Nanobody designs against a bacterial DUF2917 domain-containing protein

Target sequence: MEILLRKDEMLALDGGRCGRLVRCGEGILWITQEGDWRDYLLRRGENFQSALPGRIVITAMADCRLNLPHSVLAGNARTGHSFRLKFAG

Starting nanobody: QVQLQESGGGLVQPGGSLRLSCAASGSRIDPLGMGWYRQTPGNQRELVATIFRNGFLNYADSLKGRFTISRENAENTVYLQMNSLKPEDTAIYYCKYLRLISPYRLSPYWGQGTQVTVSS

Predicted complex (target, then binder):
């Protein structure tokens, strides 16, 4: 699934499966995950695959295009410039 | 360089409240996010709360509802309101300031830490 984020827009990914893959198609993404104190920066062509089940927060540092697994939409909640998605299962 | 000044820690009884503050100063004080982490002996620092540039708030799930992060409109100071404190909240609380220092590198700045002690 392809998602477009404008600069400073955010996507929070909830749901408990390890191995979630985030692919940066265009732009620059800042990624954090609960349970991991490190910060990750993804540029075009780079991937983040979570080893932990905690919430992933993705922030667009520029206008971005990114890809998520097809099972990611269990509902959308928008709060200002933020989106929330849940993984099914 | 960014300088962080933390305050508000101390000793409190169970059920009590504390408010931590962290003021950022220096050149280039435009963070991607600011927040709070805490550390107990023998453990890694763990997330408490982050406020992002766009206003999004991210809390550790176990602390949601008891702790509230906020930002002063001048945007150089963040606060952590801690309510219903428990002995398990005893830790050193660190302010974190994050910025982008190059196209490929994030740079976190950490405060020196402030002790919060919740004694029975």

Residues are numbered sequentially along each chain, not by an antibody scheme. Every structure and outcome here is a model's prediction, with no experiment behind it.

The starting design lays its CDR2 against the target's strands, with Phe52 on target Met10, Trp30 and Val57, and Phe56 alongside. Leu32 in CDR1 and Leu98 in CDR3 also meet target Trp30, while framework Tyr37 and Gln44 rest against target Trp37. Salt bridges join binder Asp61 to target Arg55 and binder Lys96 to target Asp39. This design is the first incumbent, the best so far, on which new mutations are made and against which they are judged.

Design 1. F56Y/L106I alters Phe56, which lies on target Met10, Val57 and Ser82, and Leu106, which lies on target Asp39 and Leu41. The design is predicted to bind more weakly. The model finds no reliable placement for it, so no contacts explain why these conservative mutations hurt.

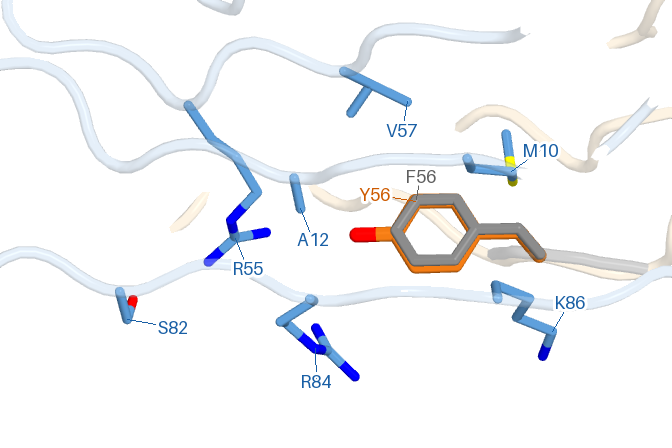
F56Y near target Met10, Val57 and Ser82, with the old side chain in gray, the new one in orange and target residues in blue. Here and below, any dashes link polar atoms that lie close in one sampled model; only those that persist from model to model count as bonds in the text.

Design 2. F52Y/L98V changes Phe52, on target Met10, Trp30 and Val57, and Leu98, on target Trp30 and Asp39. It comes out far ahead in the prediction and becomes the incumbent. Tyr52 keeps the ring's contacts and hydrogen bonds to target Thr32, while Val98 keeps Trp30 but leaves Asp39. Binder Asn54 and Phe56 now reach target Ala88 and Lys86, respectively. The shorter valine may let the surfaces settle together, though the two mutations are not separated here.

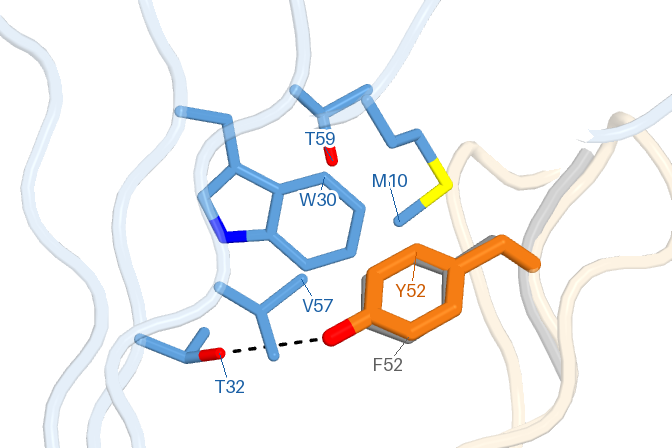
F52Y among target Met10, Trp30, Thr32 and Val57.

Design 3. F56G/P108D replaces Phe56, now against target Met10 and Lys86, and Pro108, which grazes target Asp39. The calculation strongly disfavors it. Gly56 hardly reaches Met10, and Asp108 finds no lasting partner. Binder Trp110 gains target Trp37, but binder Gln44, Asn54 and Leu100 lose contacts. Removing the ring probably uncovers a hydrophobic patch, and a carboxylate near Asp39 may add repulsion.

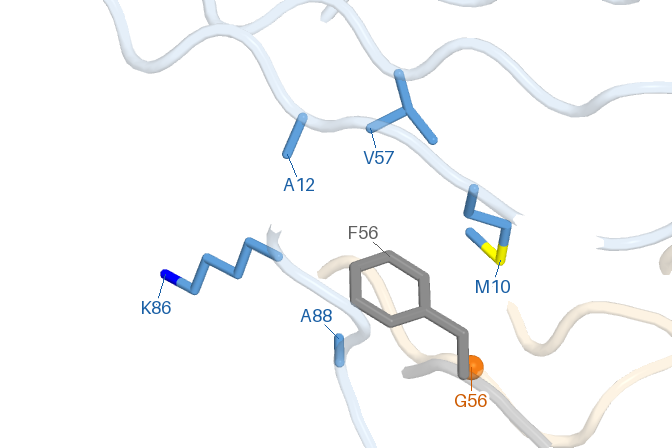
F56G beside target Met10, Val57 and Lys86.

Design 4. F56Y/Y104D mutates Phe56, on target Met10 and Lys86, and Tyr104, on target Arg43. The prediction is essentially level, and the incumbent stays. Tyr56 covers target Met10, Val57 and Phe83, and Asp104 makes a backbone hydrogen bond with Arg43. Keeping a ring at 56 seems sufficient, whereas 104 may not need one.

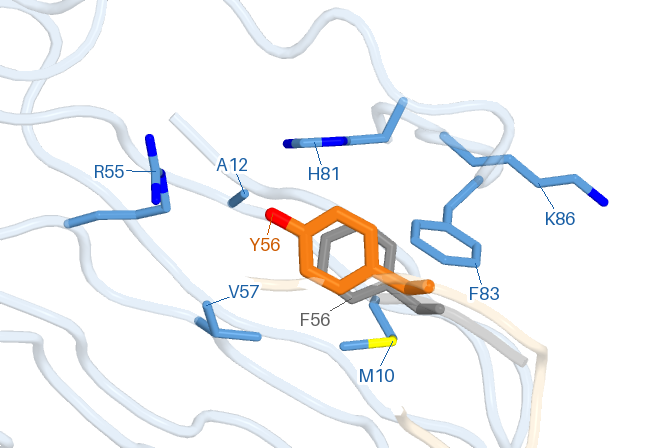
F56Y with target Met10, Val57, Phe83 and Lys86.

Design 5. L100W/P108Y enlarges Leu100, which touches target Met61, and Pro108, at the edge of target Asp39. This pair is expected to hurt. Trp100 still meets Met61, and Tyr108 lies against target Trp37 and Asp39, but binder Asn54 and Phe56 lose target Ala88 and Lys86. Extra bulk in CDR3 may shift the nanobody at the expense of CDR2.

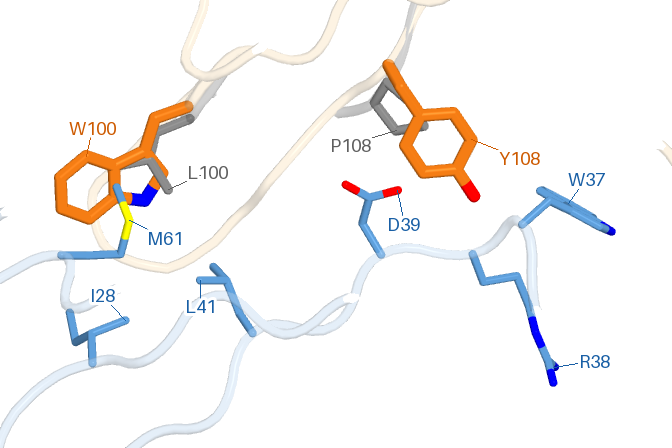
L100W/P108Y near target Trp37, Asp39 and Met61.

Design 6. V98L/P108S changes Val98, against target Trp30, and Pro108, which only brushes target Asp39. By the model, this design is much less likely to bind, and it has no dependable pose. Restoring leucine may undo a closer fit at Trp30, though losing proline could also loosen CDR3.

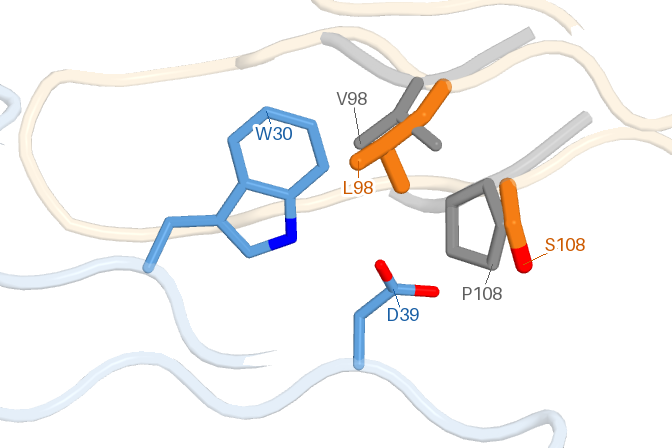
V98L/P108S with target Trp30 and Asp39.

Design 7. R53Y/P103Y replaces Arg53, salt-bridged to target Asp8, and Pro103, in light contact with target Ile28 and Leu41. It falls far behind in the prediction. Tyr53 lies against Asp8 and hydrogen bonds to it, and Tyr103 meets Ile28, but the CDR2 contacts with target Ala88 and Lys86 disappear. One or both rings may be too bulky for the incumbent's seating.

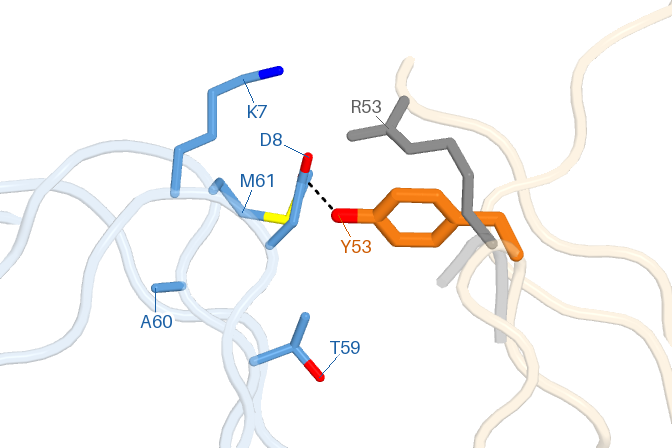
R53Y near target Lys7, Asp8 and Met61.

Design 8. G33V/K96L alters Gly33, which skims target Trp30, and Lys96, which pairs with target Asp39 and hydrogen bonds to the backbone of target Trp37. Binding is predicted to be much weaker, and the model cannot place the nanobody with confidence. Leucine can make neither of the lysine's polar interactions, and valine may crowd Trp30. Either could account for the loss.

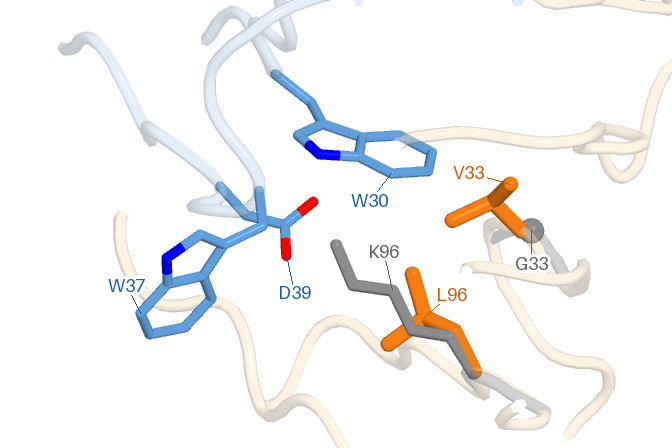
G33V/K96L laid onto the incumbent's pose, with target Trp30, Trp37 and Asp39.

Design 9. Y59W/Y104W changes Tyr59, which has a backbone hydrogen bond with target Arg55, and Tyr104, resting on target Arg43. The design is disfavored by the calculation. Both tryptophans keep those interactions, and binder Leu47 loses target Glu34. The larger rings gain no partners, but the contacts do not clearly explain the decline.

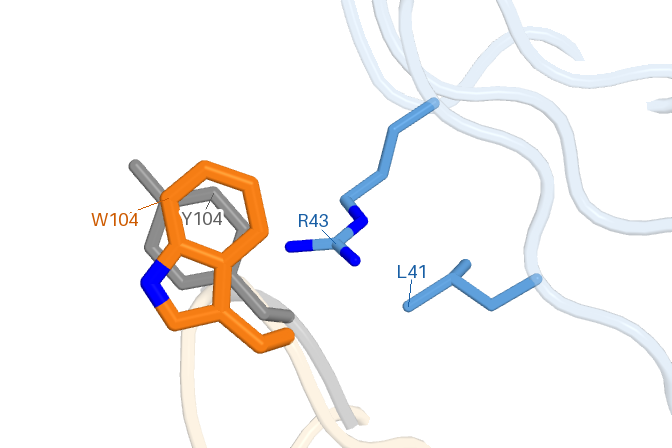
Y104W beside target Leu41 and Arg43.

Design 10. L32N/Y104F mutates Leu32, on target Trp30 and Met61, and Tyr104, on target Arg43. It is predicted to bind more tightly and takes over as incumbent, carrying Tyr52 and Val98 with it. Both new side chains keep their predecessors' partners. Binder Leu47 leaves target Glu34, and binder Lys96 loses its hydrogen bond to target Trp37. Nothing in these contacts accounts for the gain, and neither mutation can be credited alone.

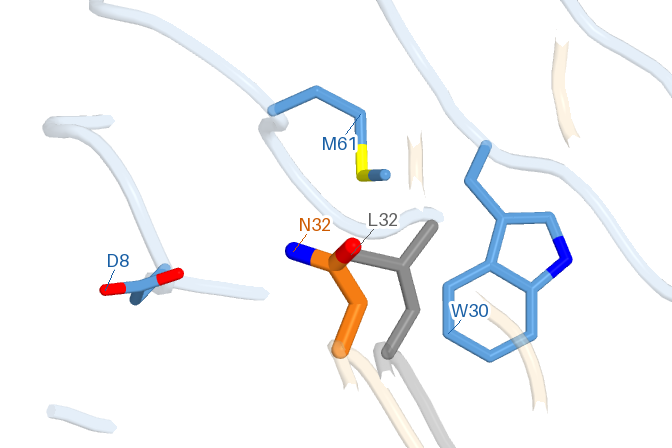
L32N near target Asp8, Trp30 and Met61.

Design 11. P103L/P108V replaces Pro103, which grazes target Ile28, Leu41 and Arg43, and Pro108, which grazes target Asp39. The calculation sees little difference, so neither mutation is kept. Leu103 only brushes Ile28, while Val108 sits against Asp39. These peripheral positions appear to accept aliphatic side chains in place of proline.

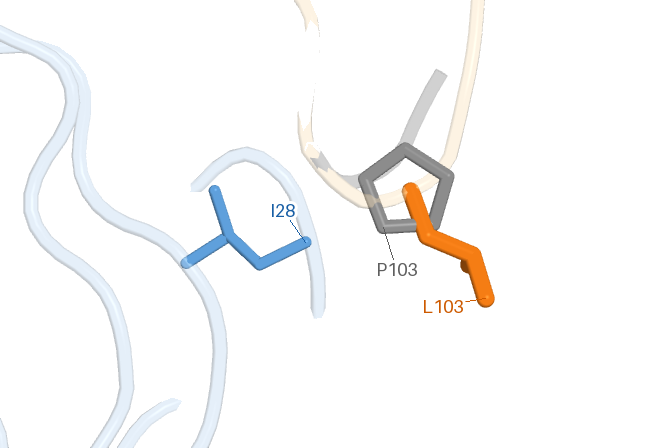
P103L next to target Ile28.

Design 12. F56L/L106N changes Phe56, on target Met10 and Lys86, and Leu106, which now spans target Trp30, Asp39 and Leu41. The model rates it far less likely to bind and settles on no trustworthy pose. Leucine may cover Met10 less well than a flat ring, and polar asparagine is probably a poor partner for Trp30 and Leu41.

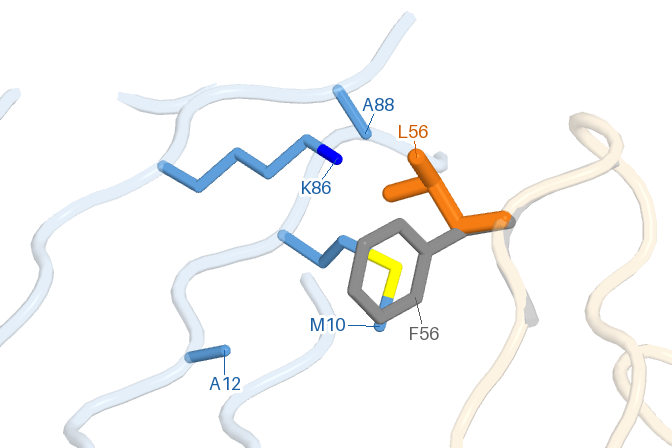
F56L laid onto the incumbent's pose, with target Met10, Lys86 and Ala88.

Design 13. Y52F/L106I alters Tyr52, on target Met10, Trp30 and Val57, and Leu106, on target Trp30, Asp39 and Leu41. Predicted binding is about the same, and the incumbent stands. Phe52 keeps the same partners, while Ile106 retains Trp30 and Leu41. The hydroxyl at 52, no longer bonded to target Thr32 in the incumbent, seems dispensable. This hints that L98V mattered more in design 2.

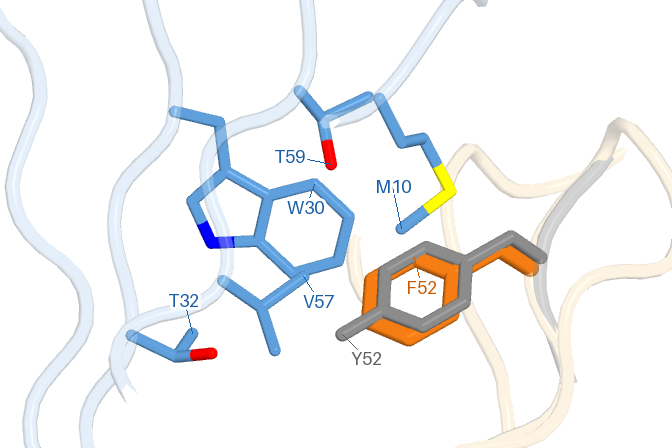
Y52F among target Met10, Trp30, Thr32 and Val57.

Design 14. R53K/F104S mutates Arg53, which pairs with target Asp8 but lies near the like-charged target Lys7, and Phe104, on target Arg43. It comes out even in the prediction and is not adopted. Lys53 makes only faint contact with Asp8, and Ser104 still meets Arg43. Neither the salt bridge nor the ring looks essential, so the broken salt bridge alone is unlikely to explain design 7.

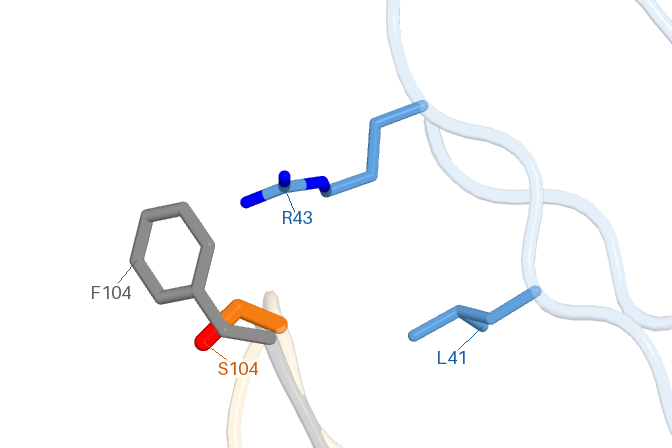
F104S beside target Leu41 and Arg43.

Design 15. F56Y/F104S changes Phe56, against target Met10 and Lys86, and Phe104, against target Arg43. The calculation has no clear preference, leaving the incumbent in place. Tyr56 lies on target Met10 and Val57, and Ser104 stays with Arg43. Covering Met10 with a ring seems to matter more than reaching Lys86.

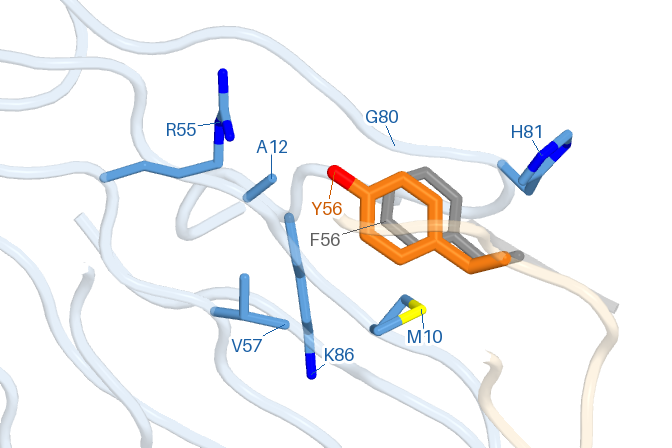
F56Y near target Met10, Val57 and Lys86.

Design 16. G33N/N58G replaces Gly33, just within reach of target Trp30, and Asn58, hydrogen bonded to target Arg55. The pair is expected to hurt badly. Asn33 presses on Trp30, and Gly58 has no stable contact. Binder Tyr52 regains its bond to target Thr32 but loses Trp30, and binder Asn32 leaves target Met61. A side chain at 33 may displace its neighbours, although the lost bond to Arg55 could also contribute.

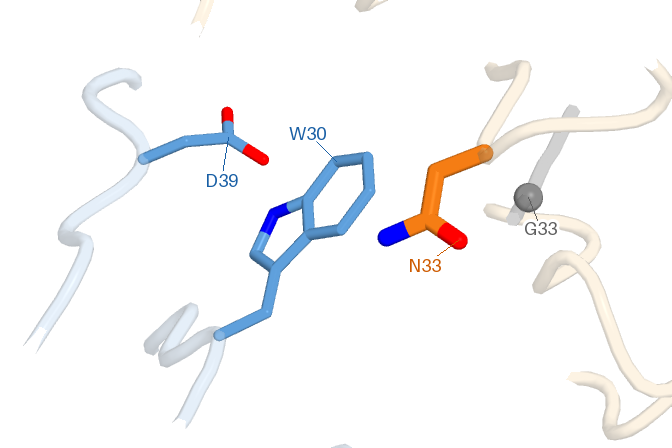
G33N with target Trp30 and Asp39.

Design 17. Y52F/F56Y alters Tyr52, on target Met10, Trp30 and Val57, and Phe56, on target Met10 and Lys86. It is predicted to bind about as well as the incumbent, which is retained. Phe52 keeps its partners, and Tyr56 adds target Val57. In this background the two aromatics appear interchangeable at both positions.

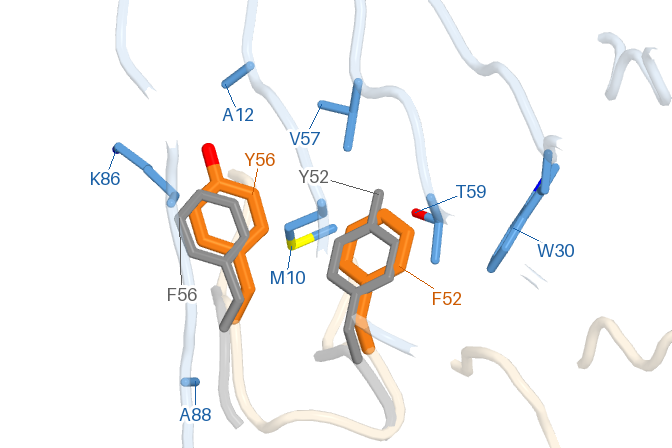
Y52F/F56Y with target Met10, Trp30, Val57 and Lys86.

Design 10 is the best overall. It carries L32N/F52Y/L98V/Y104F, has a confidently modelled interface, and is predicted to bind much more tightly than the starting nanobody.

Final sequence: QVQLQESGGGLVQPGGSLRLSCAASGSRIDPNGMGWYRQTPGNQRELVATIYRNGFLNYADSLKGRFTISRENAENTVYLQMNSLKPEDTAIYYCKYVRLISPFRLSPYWGQGTQVTVSS

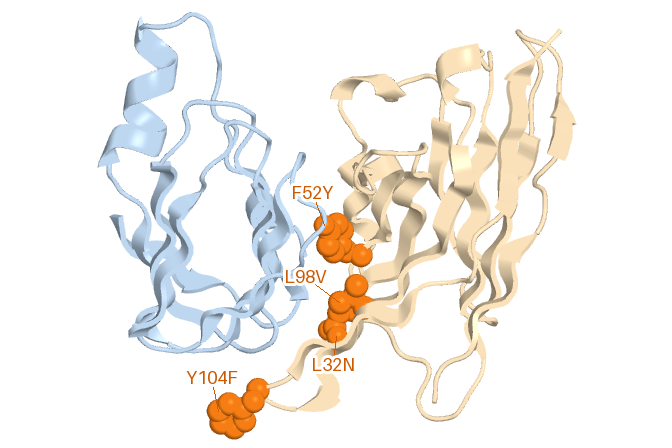
The final complex, with the target in pale blue, the binder in pale orange and the side chains that differ from the start as orange spheres.

Because every design pairs two mutations, preferences at single positions remain inferences. The predictions favor a binder that covers the target's hydrophobic strand surface at Met10, Trp30 and Val57, using Phe or Tyr at binder positions 52 and 56. Around target Trp30 they favor a compact fit: Val at 98, Gly at 33, and Leu or Ile at 106, which also reaches target Leu41. Asn at 32 belongs to the best design, for reasons the contacts leave open.

The favored designs also keep binder Lys96 paired with target Asp39, and binder Asn58 and Asp61 with target Arg55, although Asp61 is never varied. Binder position 104 is permissive, accepting Phe, Tyr, Ser or Asp beside target Arg43, and position 53 takes Arg or Lys. The predictions argue against removing the ring at 56, adding a side chain at 33, or putting polar residues at 106 or 108. They also disfavor the designs that add large aromatics at 53, 59, 100, 103 or 108, even where those rings make new contacts.